The target is a putative bacterial twitching motility protein, PilT; the sequence used may be only one domain of it. The binder is an antibody Fv, a heavy-chain and a light-chain variable domain. Every structure and every outcome described here is computed, not measured at the bench.

Target sequence: MKAVLDTNVLVAGLRSTQGVSHQLLLLENLGQRFTPLLSVPLFLEYEAVLKRSETGVPLAHQDVEIFLDMVLRHAEAVRLYYLWRPVLPDPGDDMVLELAIGGNAAAIVTFNTRDFAEGSKRFGIPILTPREFWRILQRTPT

Starting design, heavy chain then light chain: VH: DVQLQESGPGLVKPSQSLSLTCSVTGYSVNRYVTLNWIRQFPGNKLEWMGYILSNGDTLYNPSLKNRVSITRDTSKNQFFLKLNSVTAEDTARYYCTRADPYNVYWGQGTLVTVSA VL: DIVMTQSQKFMSTSVGDRVSITCKASQNVGAYVAWYQQKPGQSPKLLIYSGSTRNTGVPDRFTGSGSGTDFTLTINNMKSEDLADYFCQQAGAGTITFGAGTKLELK

Here is the predicted structure of the unmutated complex.
């Protein structure tokens, strides 16, 4: 199952070991139960956000890089040959939606479901919270 | 709420293909991820046949040995089962299902008999 | 190739009883087990998913337990409307497979 993880899912999964976002980042799930999609813009956003001190991720910059290298090894890289930029309220949301369209994702996983609702409806891409996606993975063999 | 209805021929001859349609109606937000075909044999045994995801990706039960294909028409809110080279052992009640995060919705099922 | 075994095909019970239906997987399926109820002439209905989580609208007298290979559906304070077939289902090992079912009957 192909899915795009919004950056806030990685933040939540690295800040706490007690939640569903953390479970999604474990190697028994990441790249096994689902295939995370990546583009260059999204990967660069992951790095910038996870290294920002106010984000509250309890990792040194070197450990963020090790984590992101692991994510990259278990992801499907998507090249977007032309960027047809639908106008969304947040430019960060545009890169997630464009990746989901270009990579033919089965879902976008985010805490911010409202910002994707119009794009989701237009392109038929489900927008799921981490808990909703976790529930689907428990019913969906790979 | 979400409703599923199976339709198709109730009688199919051996060696032919079985073709069924699932029509999905009712209020639906983009929260479903899987649409499945499941059959129930005489004697109540259930067998999962396969699914199609919201993006069109499919997974099939290996026991059906490539006899099965699942397709969809998103403009009509329909998805389809094709089962090739049927025998009397394919006689069953065929269900379509939809899984979302909160529930699994089942159609009422359609009986298909494979007989000469 | 995962086999889900429900060793009891039939179980006789009385109203008010505690009933336990077991299901054994042929290999580890984690917590990826669901339980379905099917009454005569009806489609299966989801009771329990993820091993122990009740579906919306399912009475709290239904409980699911177990992980790995051994799973149990327990009905506390059995009621006449609980007479049905019960199926376990795994999704943890590459396919979906169902148990053969357990039919609850009155003594």
């Amino acid at each position: 199952m192909k899915a795009v993880l919004d950056t806030n899912v990685l933040v939540a999964g690295l800040r706490s070991t007690q939640g569903v976002s953390h479970q999604l980042l474990l190697l028994e799930n990441l790249g096994q139960r689902f295939t995370p999609l990546l583009s260059v813009p999204l990967f660069l956003e992951y790095e910038a956000v996870l290294k920002r001190s106010e984000t509250g991720v309890p990792l040194a910059h070197q450990d963020v890089e090790i984590f992101l290298d692991m994510v990259l090894r278990h992801a499907e890289a998507v090249r977007l040959y032309y960027l047809w930029r639908p106008v969304l309220p947040d430019p960060g949301d545009d890169m997630v939606l464009e990746l989901a369209i270009g990579g033919n994702a089965a879902a976008i996983v985010t805490f911010n479901t409202r910002d994707f609702a119009e794009g989701s409806k237009r392109f038929g891409i489900p927008i799921l919270t981490p808990r909703e996606f976790w529930r689907i993975l428990q019913r969906t063999p790979t | 709420d979400v409703q599923l209805q199976e339709s198709g021929p109730g009688l199919v001859k051996p060696s032919q293909s079985l073709s069924l349609t699932c029509s999905v109606t009712g209020y639906s937000v983009n929260r479903y991820v899987t649409l499945n075909w499941i059959r129930q044999f005489p004697g109540n045994k259930l067998e999962w046949m396969g699914y199609i995801l919201s993006n069109g990706d499919t997974l099939y039960n290996p026991s059906l040995k490539n006899r099965v294909s699942i397709t969809r028409d998103t403009s009509k809110n329909q998805f389809f089962l094709k089962l090739n080279s049927v025998t009397a052992e394919d006689t069953a009640r065929y269900y379509c299902t939809r899984a979302d995060p909160y529930n699994v919705y089942w159609g009422q099922g359609t009986l298909v008999t494979v007989s000469a | 190739d995962i086999v889900m075994t429900q060793s009891q095909k039939f179980m006789s019970t009385s109203v008010g009883d505690r009933v336990s239906i077991t299901c054994k997987a042929s290999q580890n399926v984690g917590a990826y087990v669901a339980w379905y109820q099917q009454k005569p002439g009806q489609s299966p209905k989801l009771l329990i998913y993820s091993g122990s989580t009740r579906n919306t609208g399912v009475p709290d007298r239904f409980t699911g337990s177990g992980s790995g290979t051994d799973f149990t559906l327990t009905i506390n304070n059995m009621k006449s409307e609980d007479l049905a077939d019960y199926f376990c289902q795994q999704a943890g090992a590459g396919t979906i497979t169902f148990g053969a079912g357990t039919k609850l009957e009155l003594k």

Residues are numbered sequentially along each chain shown. The starting design is modelled against the target's C-terminal helix and tail, with nearby loops and the N-terminus completing the site. Heavy-chain Arg31 and Tyr102 meet target Glu132, while Tyr51 and Leu59 lie against target Pro141. Heavy-chain Asn55 reaches target Asn104 to Ala106. On the light chain, Tyr32 covers target Arg33, Leu137 and Gln138, Tyr49 rests on target Arg135, and Ser50 hydrogen-bonds to target Gln138. This design is the first incumbent.

### Heavy-chain Ser54 and light-chain Thr95

The mutant carries alanine in place of heavy-chain Ser54 and isoleucine in place of light-chain Thr95. In CDR-H2, Ser54 hydrogen-bonds to the backbone of target Ala106 and rests against target Pro126. Thr95, in CDR-L3, only grazes target Pro141. Upon this double mutation, the complex with the target is predicted to form far less readily, and the incumbent stays. The model gives no reliable placement for either new side chain. Alanine cannot replace the serine's hydrogen bond, which may contribute, but the two mutations are not separated.

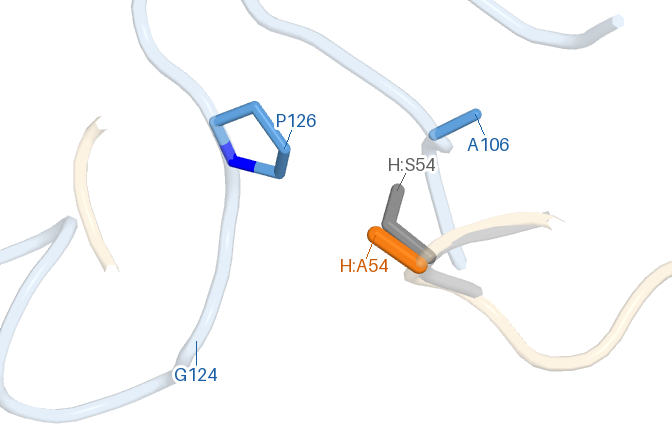
Close-up of alanine in place of heavy-chain Ser54, with the old side chain gray, the new one orange, and target residues Ala106, Gly124 and Pro126 blue. Throughout, dashed lines are the polar contacts of just the one model drawn; a bond that most other predictions lack is treated as absent in the text.

### Heavy-chain Leu53

Phenylalanine takes the place of heavy-chain Leu53, a CDR-H2 residue that packs against target Met1. In the model, the mutation renders the binder far less sticky toward the target, so leucine is kept. No dependable contacts can be assigned to the phenylalanine. Both side chains are greasy, so lost hydrophobicity is an unlikely cause; the larger, flat ring may simply suit this spot less well.

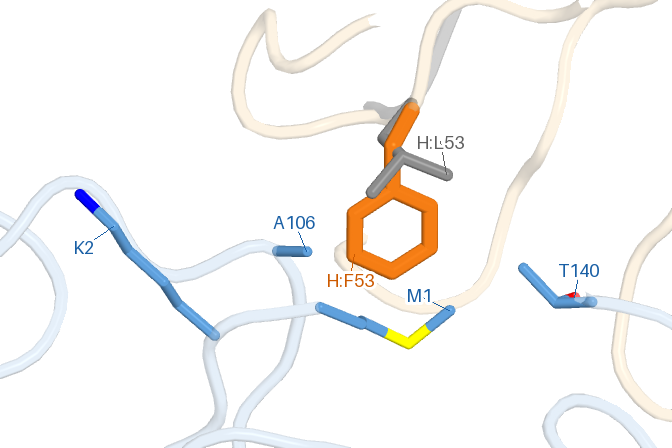
Close-up of phenylalanine in place of heavy-chain Leu53, laid onto the earlier design's pose, with target residues Met1, Lys2, Ala106 and Thr140.

### Heavy-chain Asp57 and Leu59

Two CDR-H2 mutations come together: glutamate in place of heavy-chain Asp57 and phenylalanine in place of heavy-chain Leu59. Asp57 sits at the edge of contact with target Lys2 and Asn104, while Leu59 packs on target Pro141. The double variant is thought to leave this binder far less able to bind the target, and neither mutation is carried forward. The predicted interface is too uncertain to read new contacts from. Charge at 57 and hydrophobicity at 59 are both preserved, so added size is a possible cause, though at which position is unknown.

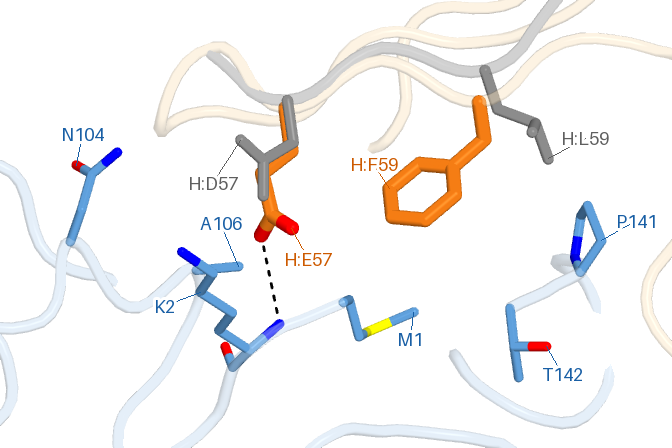
Close-up of phenylalanine in place of heavy-chain Leu59 and glutamate in place of heavy-chain Asp57, with target residues Met1, Lys2, Asn104, Ala106, Pro141 and Thr142.

### Heavy-chain Arg31 and light-chain Thr95

Here leucine replaces heavy-chain Arg31 and alanine replaces light-chain Thr95. Arg31, in CDR-H1, forms a salt bridge with target Glu132 and packs against it; Thr95 has only a marginal contact with target Pro141. Upon these mutations, the complex is predicted to form far less readily, and the incumbent is retained. The binder shifts in the model, and neither new residue holds a steady contact. Heavy-chain Asn30 loses its hydrogen bond to the backbone of target Ser120, and heavy-chain Pro101 its packing on target Arg135. Uncharged leucine cannot form the salt bridge, a plausible part of the loss, although Thr95 changes too.

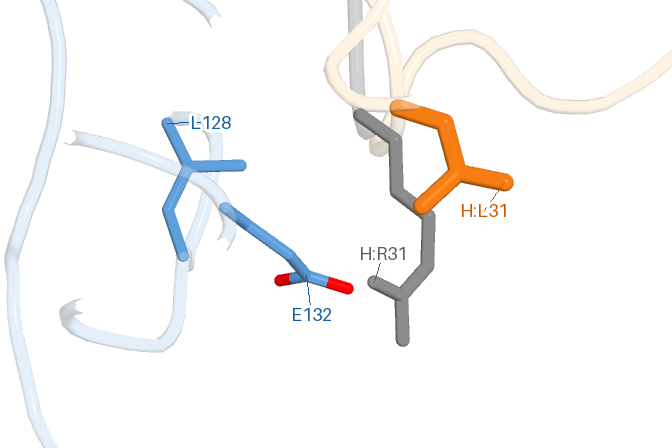
Close-up of leucine in place of heavy-chain Arg31, with target residues Leu128 and Glu132.

### Heavy-chain Tyr102, methionine

The single mutation is methionine in place of heavy-chain Tyr102. This CDR-H3 tyrosine hydrogen-bonds to target Glu132 and packs on both Glu132 and target Arg135. The mutation is predicted to render the binder far less sticky toward the target, leaving tyrosine in place. The model does not settle on a trustworthy position for methionine. Methionine has neither an aromatic ring nor a hydroxyl, so it probably cannot reproduce the tyrosine's mixed role beside these two charged residues.

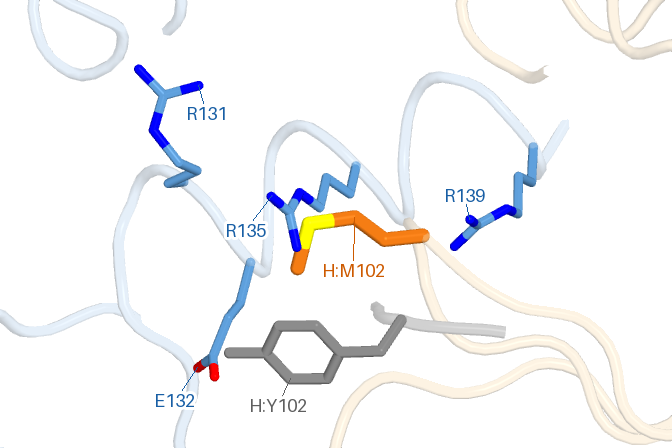
Close-up of methionine in place of heavy-chain Tyr102, laid onto the earlier design's pose, with target residues Arg131, Glu132, Arg135 and Arg139.

### Light-chain Ala91

Proline replaces light-chain Ala91, in CDR-L3. The alanine's backbone hydrogen-bonds to target Arg33, and its small side chain packs on target Arg139. The proline variant is thought to leave this binder far less able to bind the target, and alanine remains. No convincing interface emerges around the new residue. Proline's ring restricts the backbone, which may be poorly tolerated where the backbone itself makes the hydrogen bond.

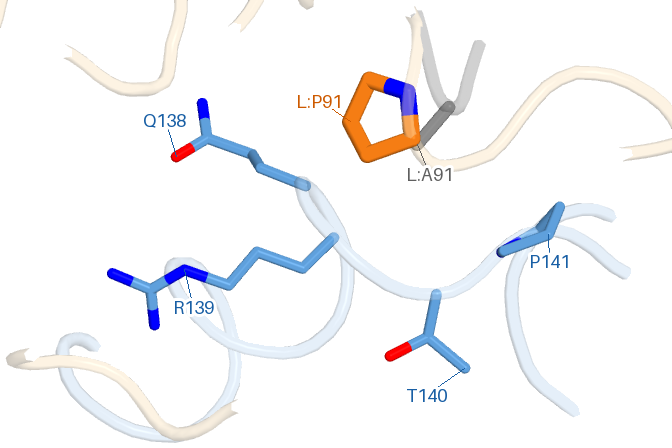
Close-up of proline in place of light-chain Ala91, laid onto the earlier design's pose, with target residues Gln138, Arg139, Thr140 and Pro141.

### Heavy-chain Thr34 and Val104

This mutant has leucine in place of heavy-chain Thr34 and proline in place of heavy-chain Val104. Thr34, in CDR-H1, packs on target Thr140; Val104, in CDR-H3, lies at the fringe of target Arg139. Upon the paired mutation, the complex is predicted to form far less readily, and both original residues stay. The model is unsure where either replacement sits. The contacts do not explain the size of the loss or show which mutation matters more.

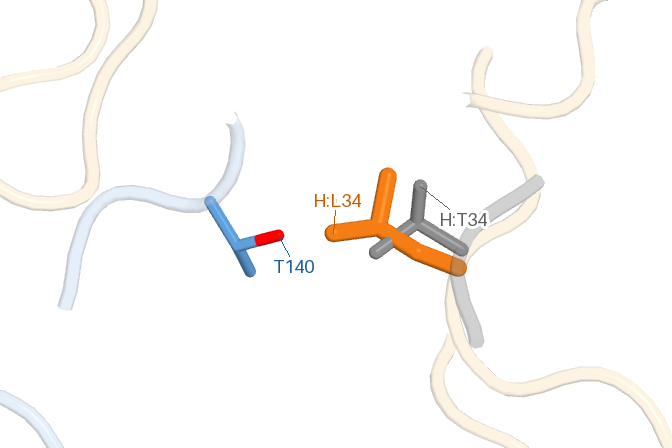
Close-up of leucine in place of heavy-chain Thr34, laid onto the earlier design's pose, with target residue Thr140.

### Heavy-chain Tyr102, phenylalanine, and light-chain Tyr49

Phenylalanine in place of heavy-chain Tyr102 is combined with isoleucine in place of light-chain Tyr49. Tyr102 bonds to and packs on target Glu132 and also covers target Arg135; Tyr49, a framework residue, packs on the same arginine. In the model, the pair of mutations renders the binder far less sticky toward the target, so both tyrosines are kept. Neither replacement has a contact that can be trusted. Each mutation removes a polar hydroxyl close to charged target residues, a possible contributor, but their effects cannot be divided.

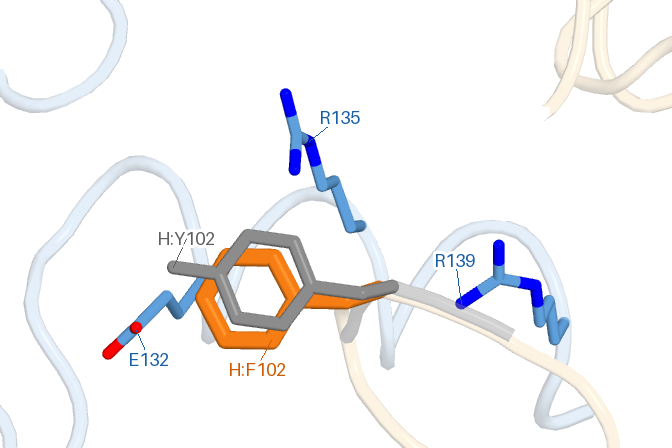
Close-up of phenylalanine in place of heavy-chain Tyr102, laid onto the earlier design's pose, with target residues Glu132, Arg135 and Arg139.

### Heavy-chain Arg31 and light-chain Tyr49

Valine now stands in place of heavy-chain Arg31, and histidine in place of light-chain Tyr49. Arg31 pairs with target Glu132, and Tyr49 packs on target Arg135. The double variant is thought to leave this binder far less able to bind the target, and the incumbent is unchanged. The predicted complex is too vague to assign contacts at either position. As with leucine, valine lacks the charge needed to pair with Glu132; that may matter, but the change at Tyr49 prevents a firm assignment.

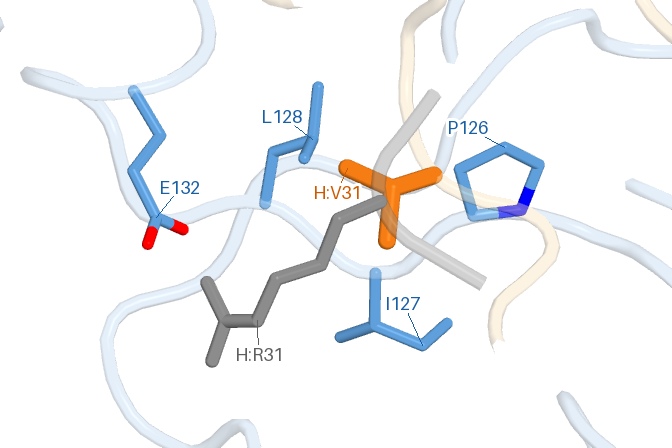
Close-up of valine in place of heavy-chain Arg31, laid onto the earlier design's pose, with target residues Pro126, Ile127, Leu128 and Glu132.

### Heavy-chain Ala99

Leucine takes the place of heavy-chain Ala99, a CDR-H3 residue that comes only marginally close to target Ile136 and Arg139. Upon this mutation, the complex is predicted to form more readily, and the leucine mutant becomes the incumbent. Leu99 now packs on both target residues, and light-chain Tyr49 gains packing on target Arg139. Some contacts disappear: Asn30 with the Ser120 backbone, Pro101 with Arg135, and the hydrogen bond from Tyr102 to Glu132. The larger hydrophobic side chain likely helps by filling space that alanine leaves thinly covered.

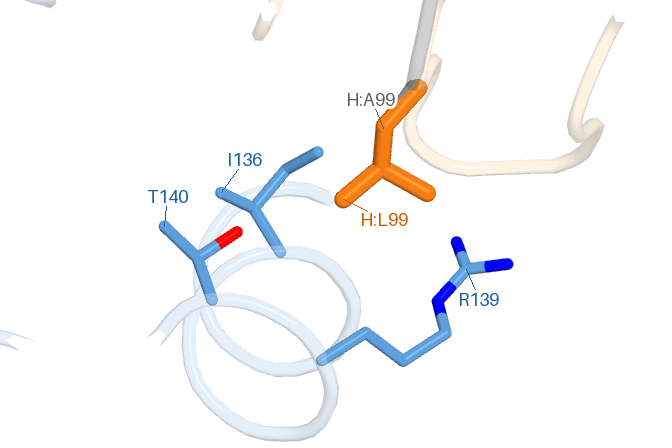
Close-up of leucine in place of heavy-chain Ala99, with target residues Ile136, Arg139 and Thr140.

### Heavy-chain Tyr102, arginine

With Leu99 carried forward, arginine replaces heavy-chain Tyr102, which in this incumbent packs on target Glu132 and Arg135. The mutation is predicted to render the binder far less sticky toward the target, and tyrosine stays. The new arginine lies close to target Arg135, while heavy-chain Pro101 loses packing on target Ile136 and light-chain Tyr49 loses a hydrogen bond to Arg135. Repulsion between the two positive charges is a likely contributor, even with the acidic Glu132 nearby.

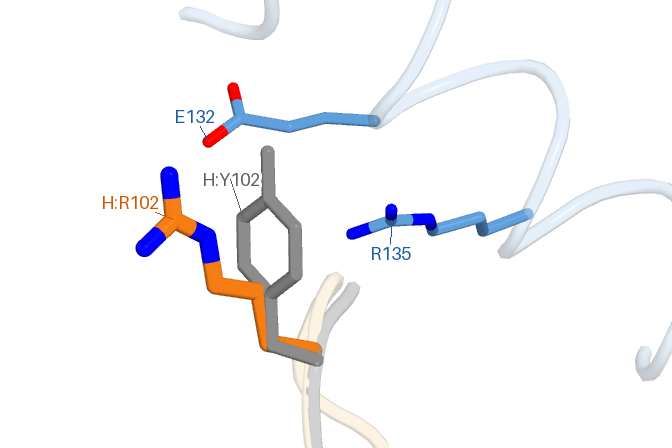
Close-up of arginine in place of heavy-chain Tyr102, with target residues Glu132 and Arg135.

### Heavy-chain Asp100

Glutamate is placed at heavy-chain Asp100, in CDR-H3, where the aspartate's backbone hydrogen-bonds to target Arg139. The glutamate variant is thought to leave this binder far less able to bind the target, so aspartate is retained. The binder adopts a different pose, with Glu100 merely skirting target Leu83 and Trp84. The charge is unchanged, so the longer side chain may be what this position resists, though the contacts do not prove it.

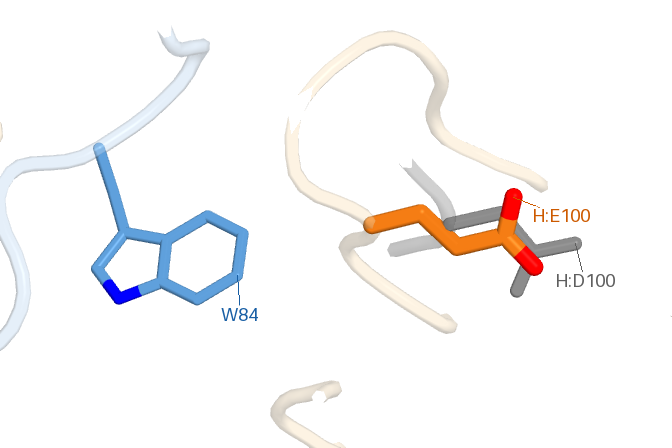
Close-up of glutamate in place of heavy-chain Asp100, with the old binder laid onto the new pose and target residue Trp84 drawn.

### Heavy-chain Tyr32 and Val33

Two neighboring CDR-H1 residues change: phenylalanine in place of heavy-chain Tyr32 and alanine in place of heavy-chain Val33. Tyr32 only skims target Pro126, and Val33 has no steady target contact in this incumbent. Upon the double mutation, the complex is predicted to form more readily, and both mutations join Leu99 in the new incumbent. Phe32 packs on target Met1, Ala106, Ala107, Pro126, Leu128 and Ile136, while Ala33 still touches nothing steadily. Heavy-chain Asp57 gains a salt bridge with target Lys2, Tyr102 regains its hydrogen bond to Glu132, and the Asn103 backbone bonds to Arg139. Tyr51 loses packing on Thr140, and Ser54 loses both its contacts. A nonpolar ring suits this largely hydrophobic patch, but the gain cannot be credited to Phe32 alone.

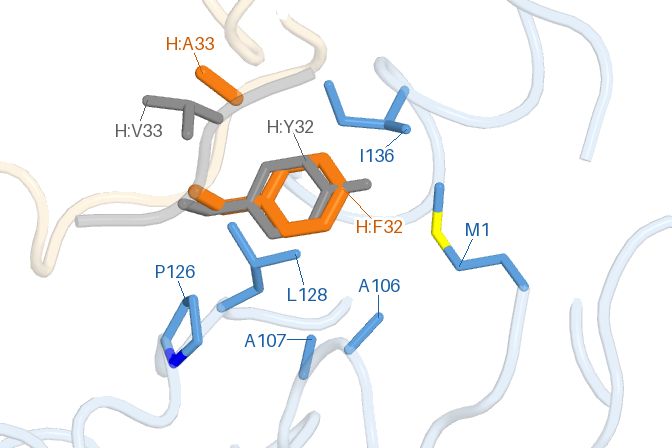
Close-up of phenylalanine in place of heavy-chain Tyr32 and alanine in place of heavy-chain Val33, with target residues Met1, Ala106, Ala107, Pro126, Leu128 and Ile136.

### Light-chain Ala93 and Gly94

Glycine replaces light-chain Ala93 and asparagine replaces light-chain Gly94, both in CDR-L3. Ala93 has no steady target contact, and Gly94 only brushes target Pro141. In the model, the mutations render the binder about as sticky toward the target as before, and the incumbent is kept. Gly93 and Asn94 make only fringe contacts. Light-chain Ala91 gains packing on target Arg139 as Ser50 loses packing on Gln138. The small effect probably reflects how little either position touches the target.

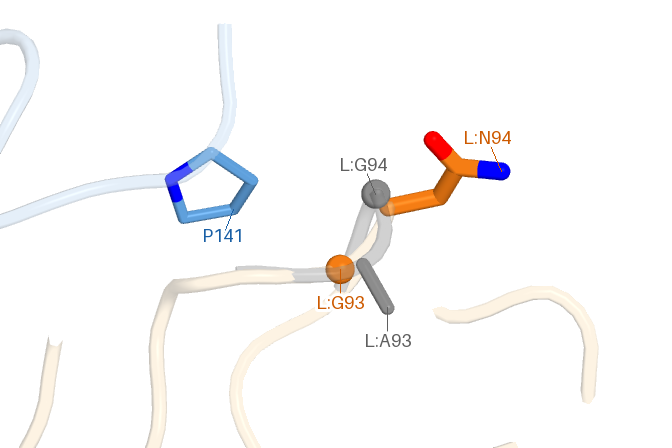
Close-up of glycine in place of light-chain Ala93 and asparagine in place of light-chain Gly94, with target residue Pro141.

### The final design

The best design overall carries leucine at heavy-chain 99, phenylalanine at 32 and alanine at 33. It is predicted to bind far better than the starting design, with a confidently modelled interface.

Final design, heavy chain then light chain: VH: DVQLQESGPGLVKPSQSLSLTCSVTGYSVNRFATLNWIRQFPGNKLEWMGYILSNGDTLYNPSLKNRVSITRDTSKNQFFLKLNSVTAEDTARYYCTRLDPYNVYWGQGTLVTVSA VL: DIVMTQSQKFMSTSVGDRVSITCKASQNVGAYVAWYQQKPGQSPKLLIYSGSTRNTGVPDRFTGSGSGTDFTLTINNMKSEDLADYFCQQAGAGTITFGAGTKLELK

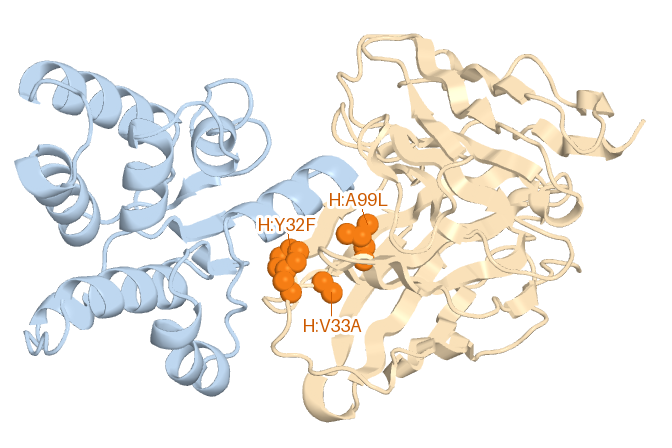
The whole final complex, with the target pale blue, the binder pale orange, and the side chains that differ from the start shown as orange spheres.

### What this target wants from a binder

The predictions favor a heavy chain that presents hydrophobic side chains to the target's mixed surface: leucine at 99 against Arg139, and probably phenylalanine at 32 over the patch from Met1 to Ile136. Leucine at 53 is preferred to phenylalanine; leucine at 59 also looks suitable, though it was tested only alongside a change at Asp57.

Tyrosine at heavy-chain 102 is the most consistent preference, since methionine, arginine and, in a paired test, phenylalanine all fare far worse. Its hydrogen bond to Glu132 is not strictly required, because the Leu99 mutant improves without it. Added positive charge beside Arg135 is best avoided.

Aspartate suits heavy-chain 100, whose backbone meets Arg139, and Asp57 can pair with Lys2. On the light chain, alanine at 91 is favored over rigid proline, and Tyr49 appears useful, though its replacements were never tested alone. Arg31 and Ser54 are less certain: their replacements came with other mutations, and neither residue keeps a listed contact in the final design. Positions 93 and 94 of the light chain seem to offer little leverage.